# Design review: a nanobody against a DUF3168 protein

The target is a DUF3168 domain-containing protein from Bacillota, and the sequence used may be just one domain of it.

Target sequence: MINKVYSILKALNIPVKYMLRPELNSKNKIVASYHFFSEGYETYGDGKGKEFGGSLQVDIFSTVDYTSIVDQTMFLLESNGFRLADSRDSFDSLNANTQYYQKTMVFNYIESGVQNGSKN

The binder is a nanobody, numbered sequentially along its chain rather than by an antibody scheme.

Starting design: EVQLQESGGGLVQAGGSLRLSCAASGSISRYDILGWYRQAPGKQREVVAVIYSDGTTIYVDSVKGRFTISRDNAKNTVYLQMNSLKPEDTAVYYCNVGDEDADEPAEWGKGTLVTVSS

The two are predicted to dock like this:
Amino acid sequence: MINKVYSILKALNIPVKYMLRPELNSKNKIVASYHFFSEGYETYGDGKGKEFGGSLQVDIFSTVDYTSIVDQTMFLLESNGFRLADSRDSFDSLNANTQYYQKTMVFNYIESGVQNGSKN
Amino acid sequence: EVQLQESGGGLVQAGGSLRLSCAASGSISRYDILGWYRQAPGKQREVVAVIYSDGTTIYVDSVKGRFTISRDNAKNTVYLQMNSLKPEDTAVYYCNVGDEDADEPAEWGKGTLVTVSS
């Protein structure tokens, strides 16, 4: 799943890292980070067996207008079987003179509904 | 670093067709993602179509059924077949790739201008 989400998010053509935030600077004004939580097996439907799933969090960090990147992130992930469950904006300081915006998006997924990303 | 050169743009009437080409300076078979993007005047660049290494394709809703992305690994070329063109498709079109070593985004080419007249 780590490699699959990474492959999906590469289409944004911005720096993307698993668990870590890429450096925001004058060259890289929009960056992304992602991680997983609440992973496990759930029984779905009329007991057809358990399906592995969880939640994906994607954070977009930006010093500029990020509206298009946020829309593209939702499009790319939803086109690959992730379902948006929550999103929120926040604002923080990188240092005393630099502020950034953050969009946090949470997607739910079932592994069988997502293309296998481990073909590396 | 791979270099990308877009071509095939031009002036076309609404309802017409164009085929865009993206020639890469190296092998494209190593990339997980190949994509076409466009930037209309006064707008941000947006994804249009993506082809993944497993052959899966995705398209933004505004071009579904009209545009087809494809690849030719032997020629290191990505294509965008654009049919039933509309004036709102007028933009500079760019291709790009998902780098295997994803610490840095690939650089953009100059693009190719597509103008669709009514």
């Amino acid at each position: 799943m780590i490699n699959k989400v990474y492959s999906i998010l590469k289409a944004l053509n911005i720096p993307v890292k698993y668990m870590l935030r890429p450096e925001l600077n004058s060259k890289n004004k929009i960056v992304a980070s992602y991680h997983f939580f609440s992973e496990g097996y759930e029984t779905y439907g009329d007991g057809k067996g358990k399906e592995f799933g969880g939640s994906l969090q994607v954070d977009i960090f930006s010093t500029v207008d990020y509206t298009s990147i946020v829309d593209q992130t939702m499009f790319l992930l939803e086109s690959n079987g992730f379902r948006l469950a929550d999103s929120r904006d926040s604002f923080d300081s990188l240092n005393a003179n630099t502020q950034y915006y953050q969009k946090t998006m949470v997607f739910n997924y079932i592994e069988s509904g997502v293309q296998n990303g481990s073909k590396n | 670093e791979v270099q990308l050169q877009e071509s095939g743009g031009g002036l076309v009437q609404a309802g017409g067709s164009l085929r865009l080409s993206c020639a890469a300076s190296g092998s494209i078979s190593r990339y997980d993602i190949l994509g076409w993007y466009r930037q209309a005047p006064g707008k941000q660049r947006e994804v249009v179509a993506v082809i993944y290494s497993d052959g899966t394709t995705i398209y933004v809703d505004s071009v579904k059924g009209r545009f087809t992305i494809s690849r030719d690994n032997a020629k290191n070329t990505v294509y965008l077949q654009m049919n039933s063109l509309k004036p709102e498709d007028t933009a500079v079109y760019y291709c790009n790739v998902g780098d295997e070593d994803a610490d840095e985004p690939a650089e953009w080419g100059k693009g190719t201008l597509v103008t669709v007249s009514s």

The site on the target spans helical residues from Tyr6 to Ala11 and from Thr67 to Asn80. Loops add Asn13 to Pro15, Lys27, Asn28, Asp65 and Asn116 to Lys119.

None of these nanobodies has been made or assayed, so every structure and outcome is a prediction. Each mutant is built on and compared with the parent, the best design up to that point. The starting design cannot be placed on the target with confidence.

## CDR3 and CDR2

P105I, in CDR3, ranks worse than the parent. Neither design docks reliably, so there are no contacts to explain the difference.

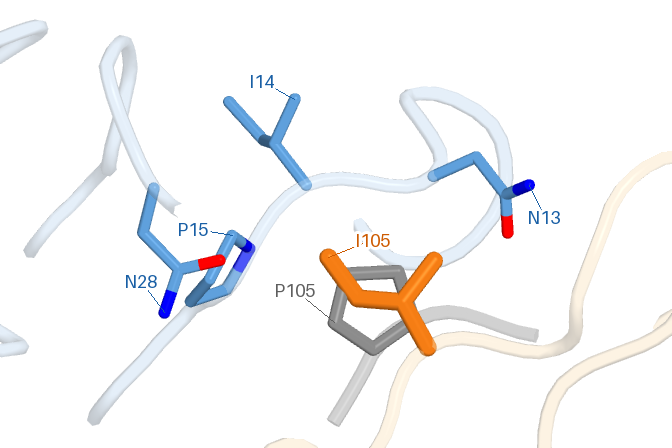
P105I beside target Asn13, Ile14, Pro15 and Asn28, with the old side chain gray, the new one orange and target residues blue. Dashes in these pictures mark polar contacts in a single prediction; the text goes by what most predictions agree on, which may be fewer bonds.

Y59L, in CDR2, is a predicted loss. The binding mode is again uncertain with either residue, leaving the cause open.

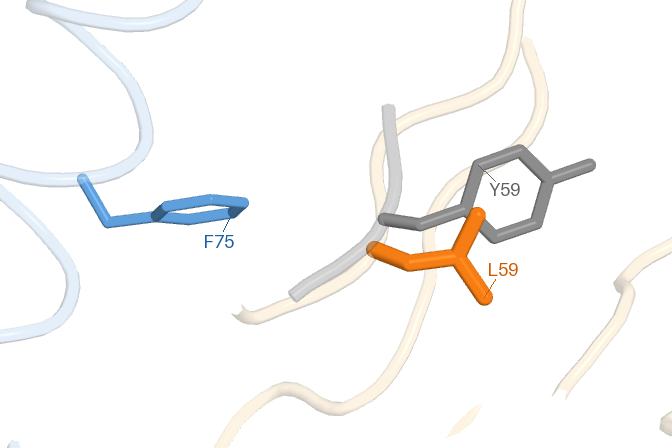
Y59L with target Phe75.

Y52W, also in CDR2, is predicted to stabilize the complex greatly and becomes the parent. The nanobody now takes a defined position, with its Trp52 hydrogen bonding to target Ser7, backbone included, and lying against target Ile8. Tryptophan offers a broader nonpolar face than tyrosine along with a ring NH donor, which plausibly suits this pairing of polar and aliphatic helix residues.

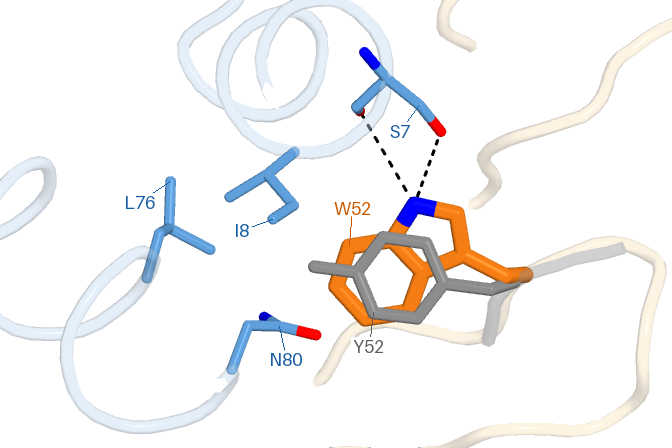
Y52W with target Ser7, Ile8, Leu76 and Asn80.

Y59Q ranks worse. Old and new side chains both only graze target Phe75. Binder Trp52 picks up target Gly117 but loses its hydrogen bond to the target's Ser7 backbone, suggesting an indirect effect.

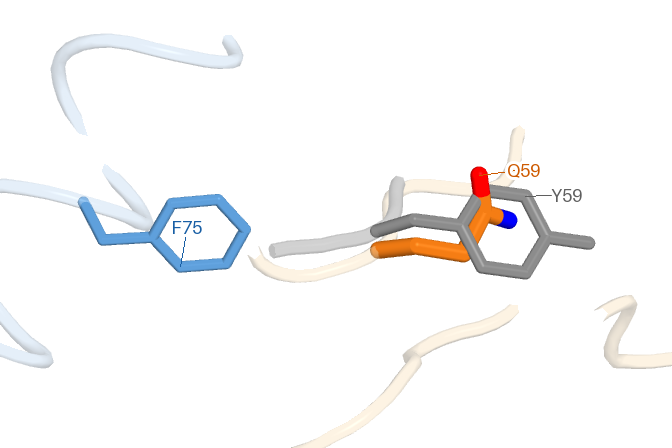
Y59Q with target Phe75.

Y59T is predicted to destabilize the complex. Contact with target Phe75 stays marginal, while binder Ile58 leaves target Leu76 and binder Glu104 loses its hydrogen bond to target Asn28. With every replacement faring worse, the binder's Tyr59 may matter for supporting CDR2.

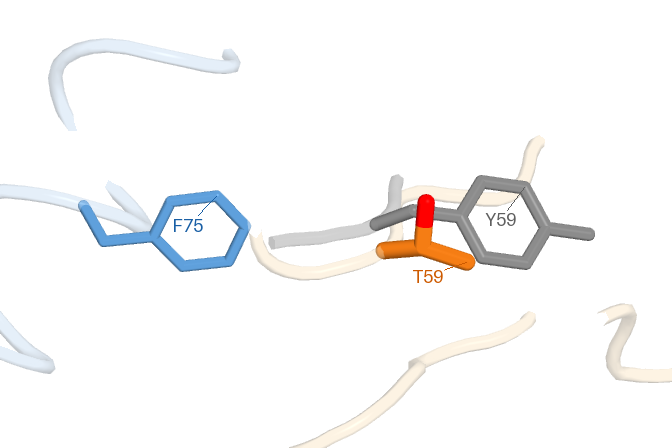
Y59T with target Phe75.

## CDR2 against the helices

V50L brings a large predicted loss. Binder Val50 rests on target Ala11, whereas the leucine mutant has no dependable placement. The fit may require a side chain that branches close to the backbone, as valine does and leucine does not.

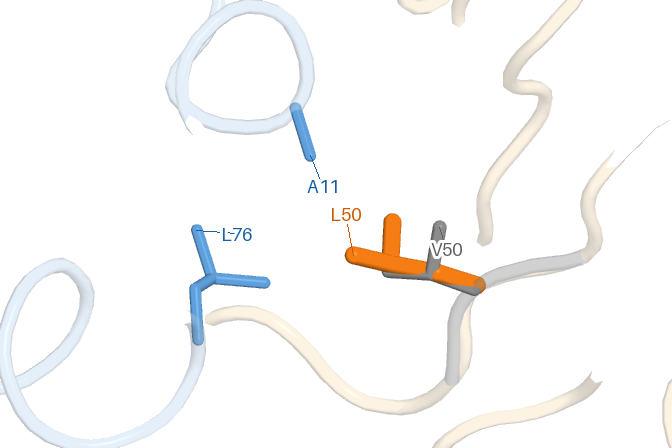
V50L laid onto the parent's pose, with target Ala11 and Leu76.

I58V ranks about level with the parent and is not kept. Binder Ile58 covers target Phe75, Leu76 and Ser79, and the shorter valine gives up only Leu76. Binder Trp52 also reaches target Asn116. A slightly smaller hydrophobic group seems sufficient here.

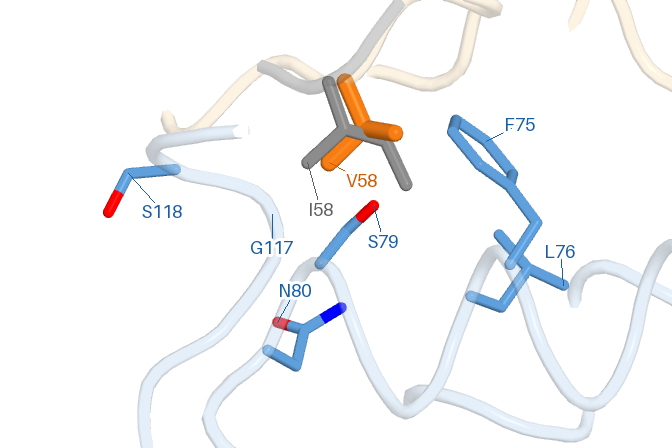
I58V with target Phe75, Leu76 and Ser79.

I58K is predicted to destabilize the complex severely. Packing on that same patch gives way to an uncertain binding mode, probably because a charged amine is costly to bury against phenylalanine and leucine.

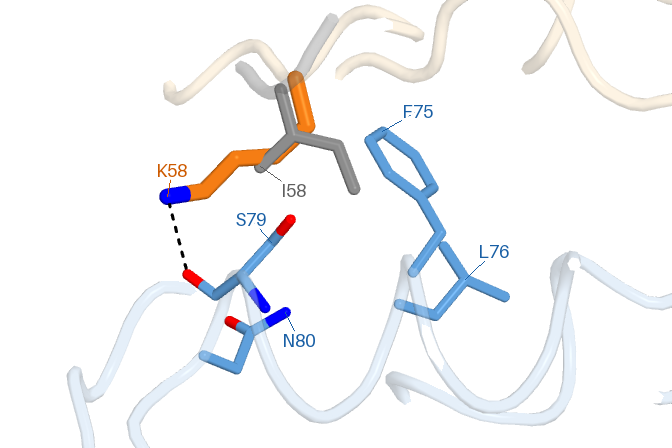
I58K with target Phe75, Leu76, Ser79 and Asn80.

## CDR3 and the Asn13 loop

E100D/P105S makes no appreciable difference to the ranking, and the parent stays. Binder residue 100 trades packing on target Tyr6 for a salt bridge with target Lys10. Binder residue 105 leaves target Asn13, Ile14 and Pro15 to hydrogen bond with target Asn28. Nearby, binder Asp103 pairs with target Lys17, but CDR3 loses its backbone hydrogen bonds to target Lys10. The gains and losses appear to cancel.

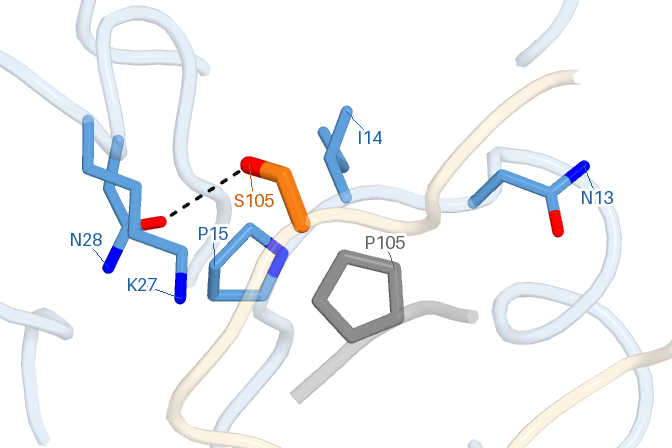
P105S with target Asn13, Ile14, Pro15, Lys27 and Asn28.

N96E ranks far worse. Binder Asn96, at the base of CDR3, sits against target Asn13, and with glutamate the nanobody can no longer be placed reliably. A longer, charged side chain may be hard to accommodate there.

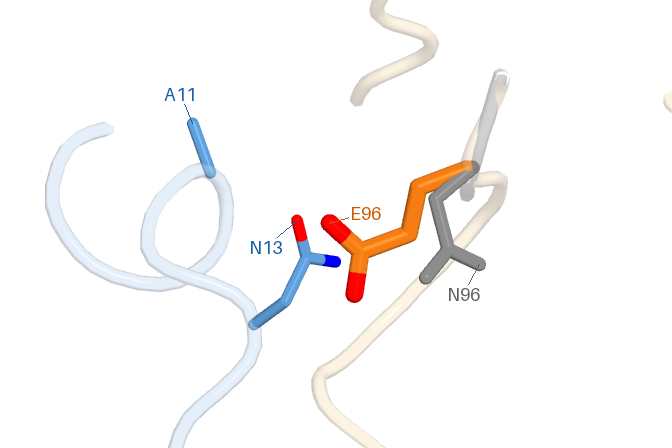
N96E laid onto the parent's pose, with target Ala11 and Asn13.

N96Y is a predicted loss. Tyrosine keeps the contact with target Asn13 and adds a hydrogen bond to the target's Lys10 backbone. However, binder Ile33 leaves target Ser7, binder Val50 leaves target Ala11, and binder Tyr37 loses its hydrogen bond to target Asn13. Both larger replacements at position 96 are consistent with limited room.

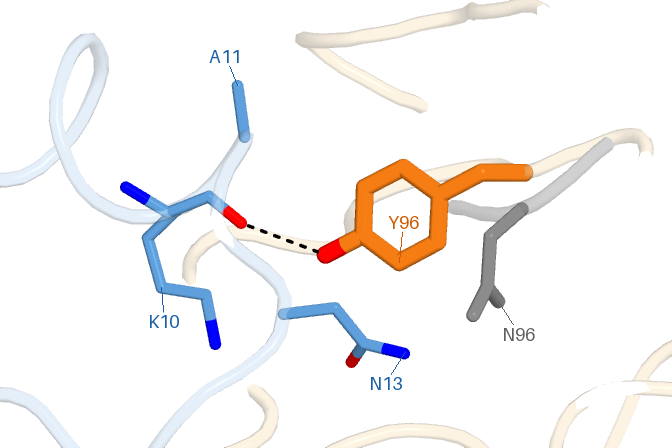
N96Y with target Lys10, Ala11 and Asn13.

## CDR1 and the neighboring loops

I33V, in CDR1, ranks better and is carried forward. Valine retains isoleucine's packing on target Lys10 and Ala11 but no longer reaches target Ser7. CDR3 also loses hydrogen bonds to target Lys10 and Asn28. The smaller side chain might ease crowding, but the contacts do not account for the gain.

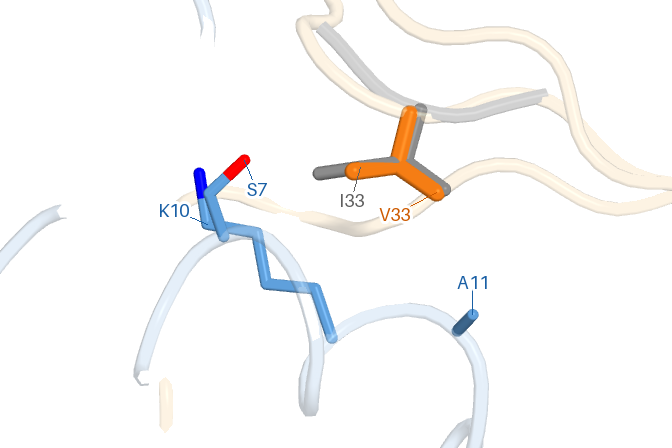
I33V with target Ser7, Lys10 and Ala11.

V50I/P105I yields neither a clear predicted gain nor a loss, and is dropped. Binder Ile50 still meets target Ala11, and binder Ile105 still covers target Asn13 to Pro15. Binder Val47 loses its backbone hydrogen bond to target Gln72, and binder Ile58 slips off target Leu76. Isoleucine shares valine's branching, which may explain why position 50 tolerates it in this pair.

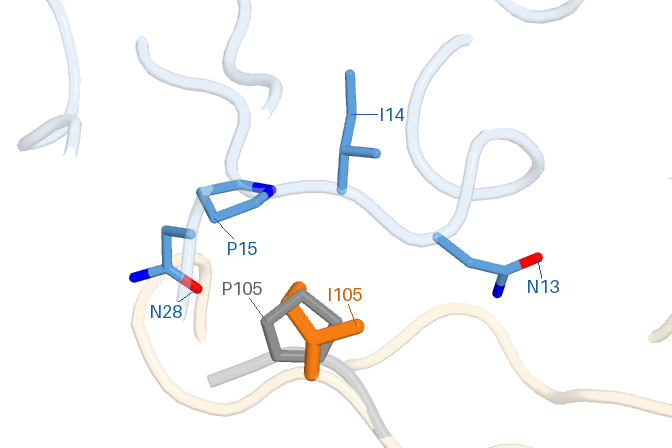
P105I with target Asn13, Ile14, Pro15 and Asn28.

D32E leaves the ranking essentially unchanged and is not adopted. The longer acid keeps the hydrogen bond to target Ser7 and adds a salt bridge to target Lys10, while CDR2 gains contacts with target Gly117 and Ser118. Exposed polar pairings compete with water, which may be why the additions bring no clear benefit.

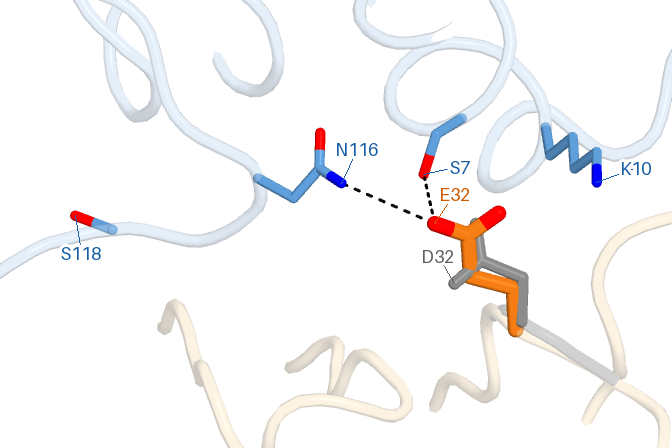
D32E with target Ser7, Lys10, Asn116 and Ser118.

## CDR3 and the edges of the site

P105T ranks alongside the parent without replacing it. Threonine preserves proline's packing on target Asn13, Ile14 and Pro15, although binder Trp52 loses touch with target Ile8. The proline ring itself seems dispensable.

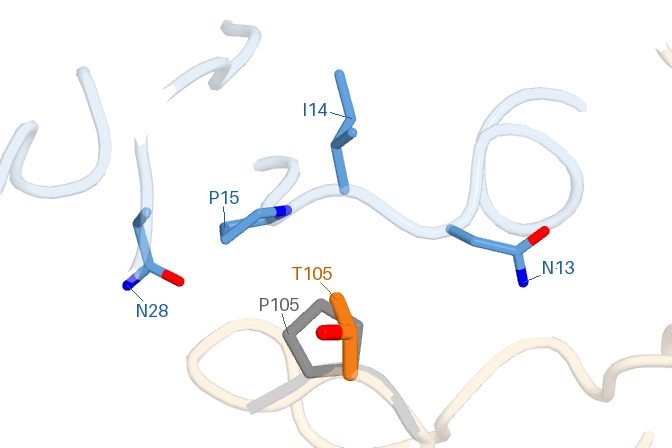
P105T with target Asn13, Ile14, Pro15 and Asn28.

E104Q is predicted to be roughly neutral, so the parent stands. Binder Glu104 only brushes target Lys27, whereas glutamine hydrogen bonds to it. This peripheral contact appears to count for little.

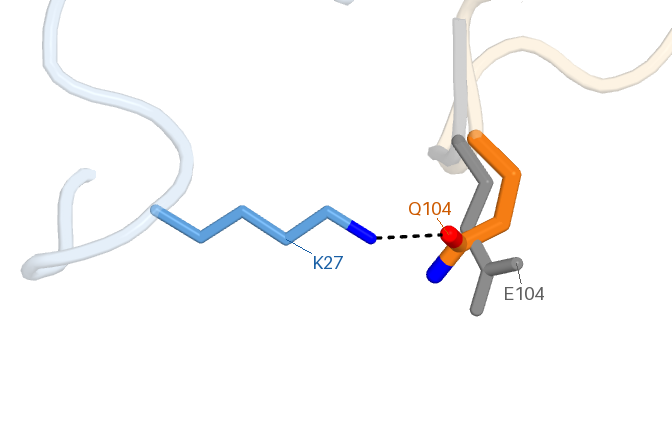
E104Q with target Lys27.

P105A is predicted to destabilize the complex. Alanine touches target Asn13 but no longer Ile14 or Pro15. Binder Tyr37 and Asn96 also lose their contacts with target Asn13, though the backbone of binder Ala106 gains a hydrogen bond to it. Alanine probably offers too little surface, and it lacks the hydroxyl that gave serine another partner.

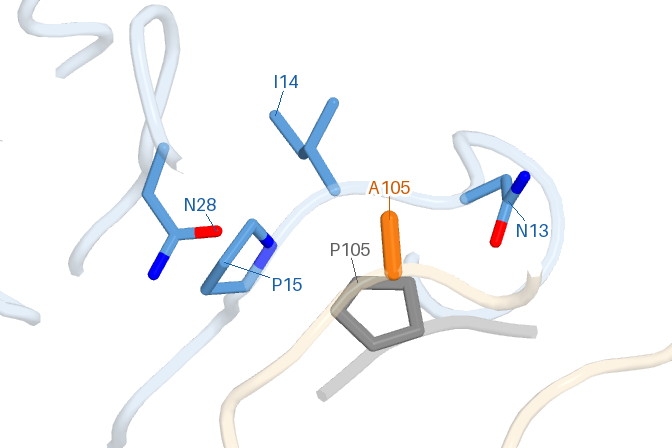
P105A with target Asn13, Ile14, Pro15 and Asn28.

G98L/A102E is a predicted gain and becomes the parent. Binder Gly98 hardly reached target Lys10, but leucine lies across target Lys10, Ala11 and Asn13. Binder residue 102 exchanges a glancing contact with target Tyr6 for a backbone hydrogen bond to target Lys10. Binder Asp99 regains its own backbone bond to that lysine, and binder Glu100 replaces Asp32 as a partner of target Ser7. Binder Tyr37 and Asn96 let go of target Asn13. Filling the space beside glycine is a plausible benefit, but neither edit is tested alone, so the credit belongs to the pair.

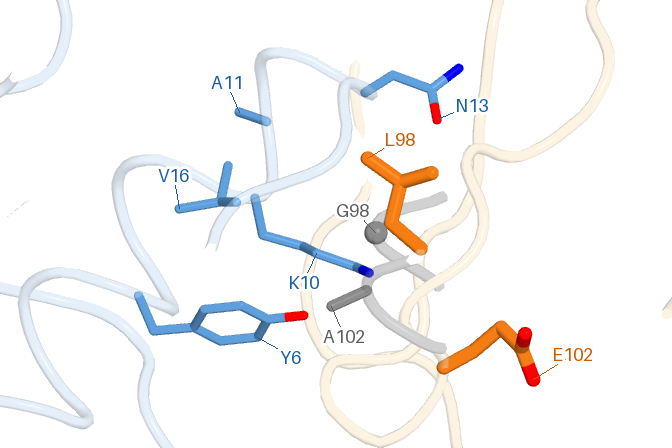
G98L/A102E with target Tyr6, Lys10, Ala11 and Asn13.

S53G/P105W ranks far worse. Glycine removes binder Ser53's hydrogen bond to the target's Gly117 backbone, while tryptophan keeps proline's contacts with target Asn13 to Pro15. Binder Val33 also leaves target Lys10, and the framework's Gln44 and Arg45 lose hydrogen bonds to target Ser68. A looser CDR2, the added bulk in CDR3, or both could be responsible.

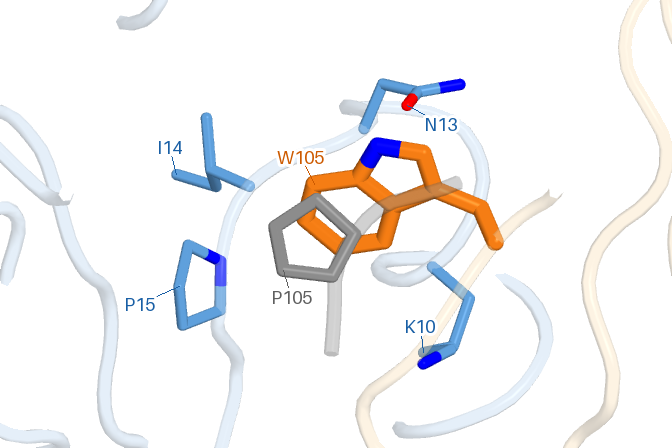
P105W with target Lys10, Asn13, Ile14 and Pro15, the parent laid onto the mutant's pose.

## What the target wants

The best design carries I33V/Y52W/G98L/A102E. It ranks far better than the start, and its interface is predicted with confidence.

Final design: EVQLQESGGGLVQAGGSLRLSCAASGSISRYDVLGWYRQAPGKQREVVAVIWSDGTTIYVDSVKGRFTISRDNAKNTVYLQMNSLKPEDTAVYYCNVLDEDEDEPAEWGKGTLVTVSS

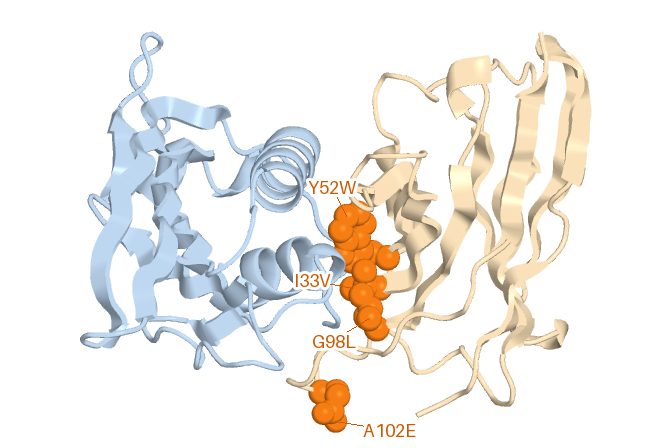
The final complex, with the target pale blue, the binder pale orange and side chains that differ from the start as orange spheres.

The predictions favor a binder that closely covers the target's Ser7 to Ala11 helix. Tryptophan at binder position 52 has the strongest support, combining hydrogen bonds to target Ser7 with packing on target Ile8. Compact, branched side chains suit binder positions 33 and 50 over target Ala11. Binder Leu98 and Glu102 are favored as a pair, with leucine supplying packing and the CDR3 backbone holding target Lys10.

The target's Phe75 and Leu76 patch calls for isoleucine or valine at binder position 58, and the Asn13 to Pro15 loop accepts proline or threonine at binder position 105. Binder Ser53 bonds to target Gly117, and framework residues Gln44, Arg45 and Val47 bond to the target's Asp65 to Gln72 stretch. These are worth preserving, though none is varied alone.

In the binder, the predictions argue against leucine at 50, lysine at 58, larger residues at 96, alanine at 105, replacing Tyr59, and the S53G/P105W pair. Extra polar contacts from positions 32 and 104 bring no predicted gain.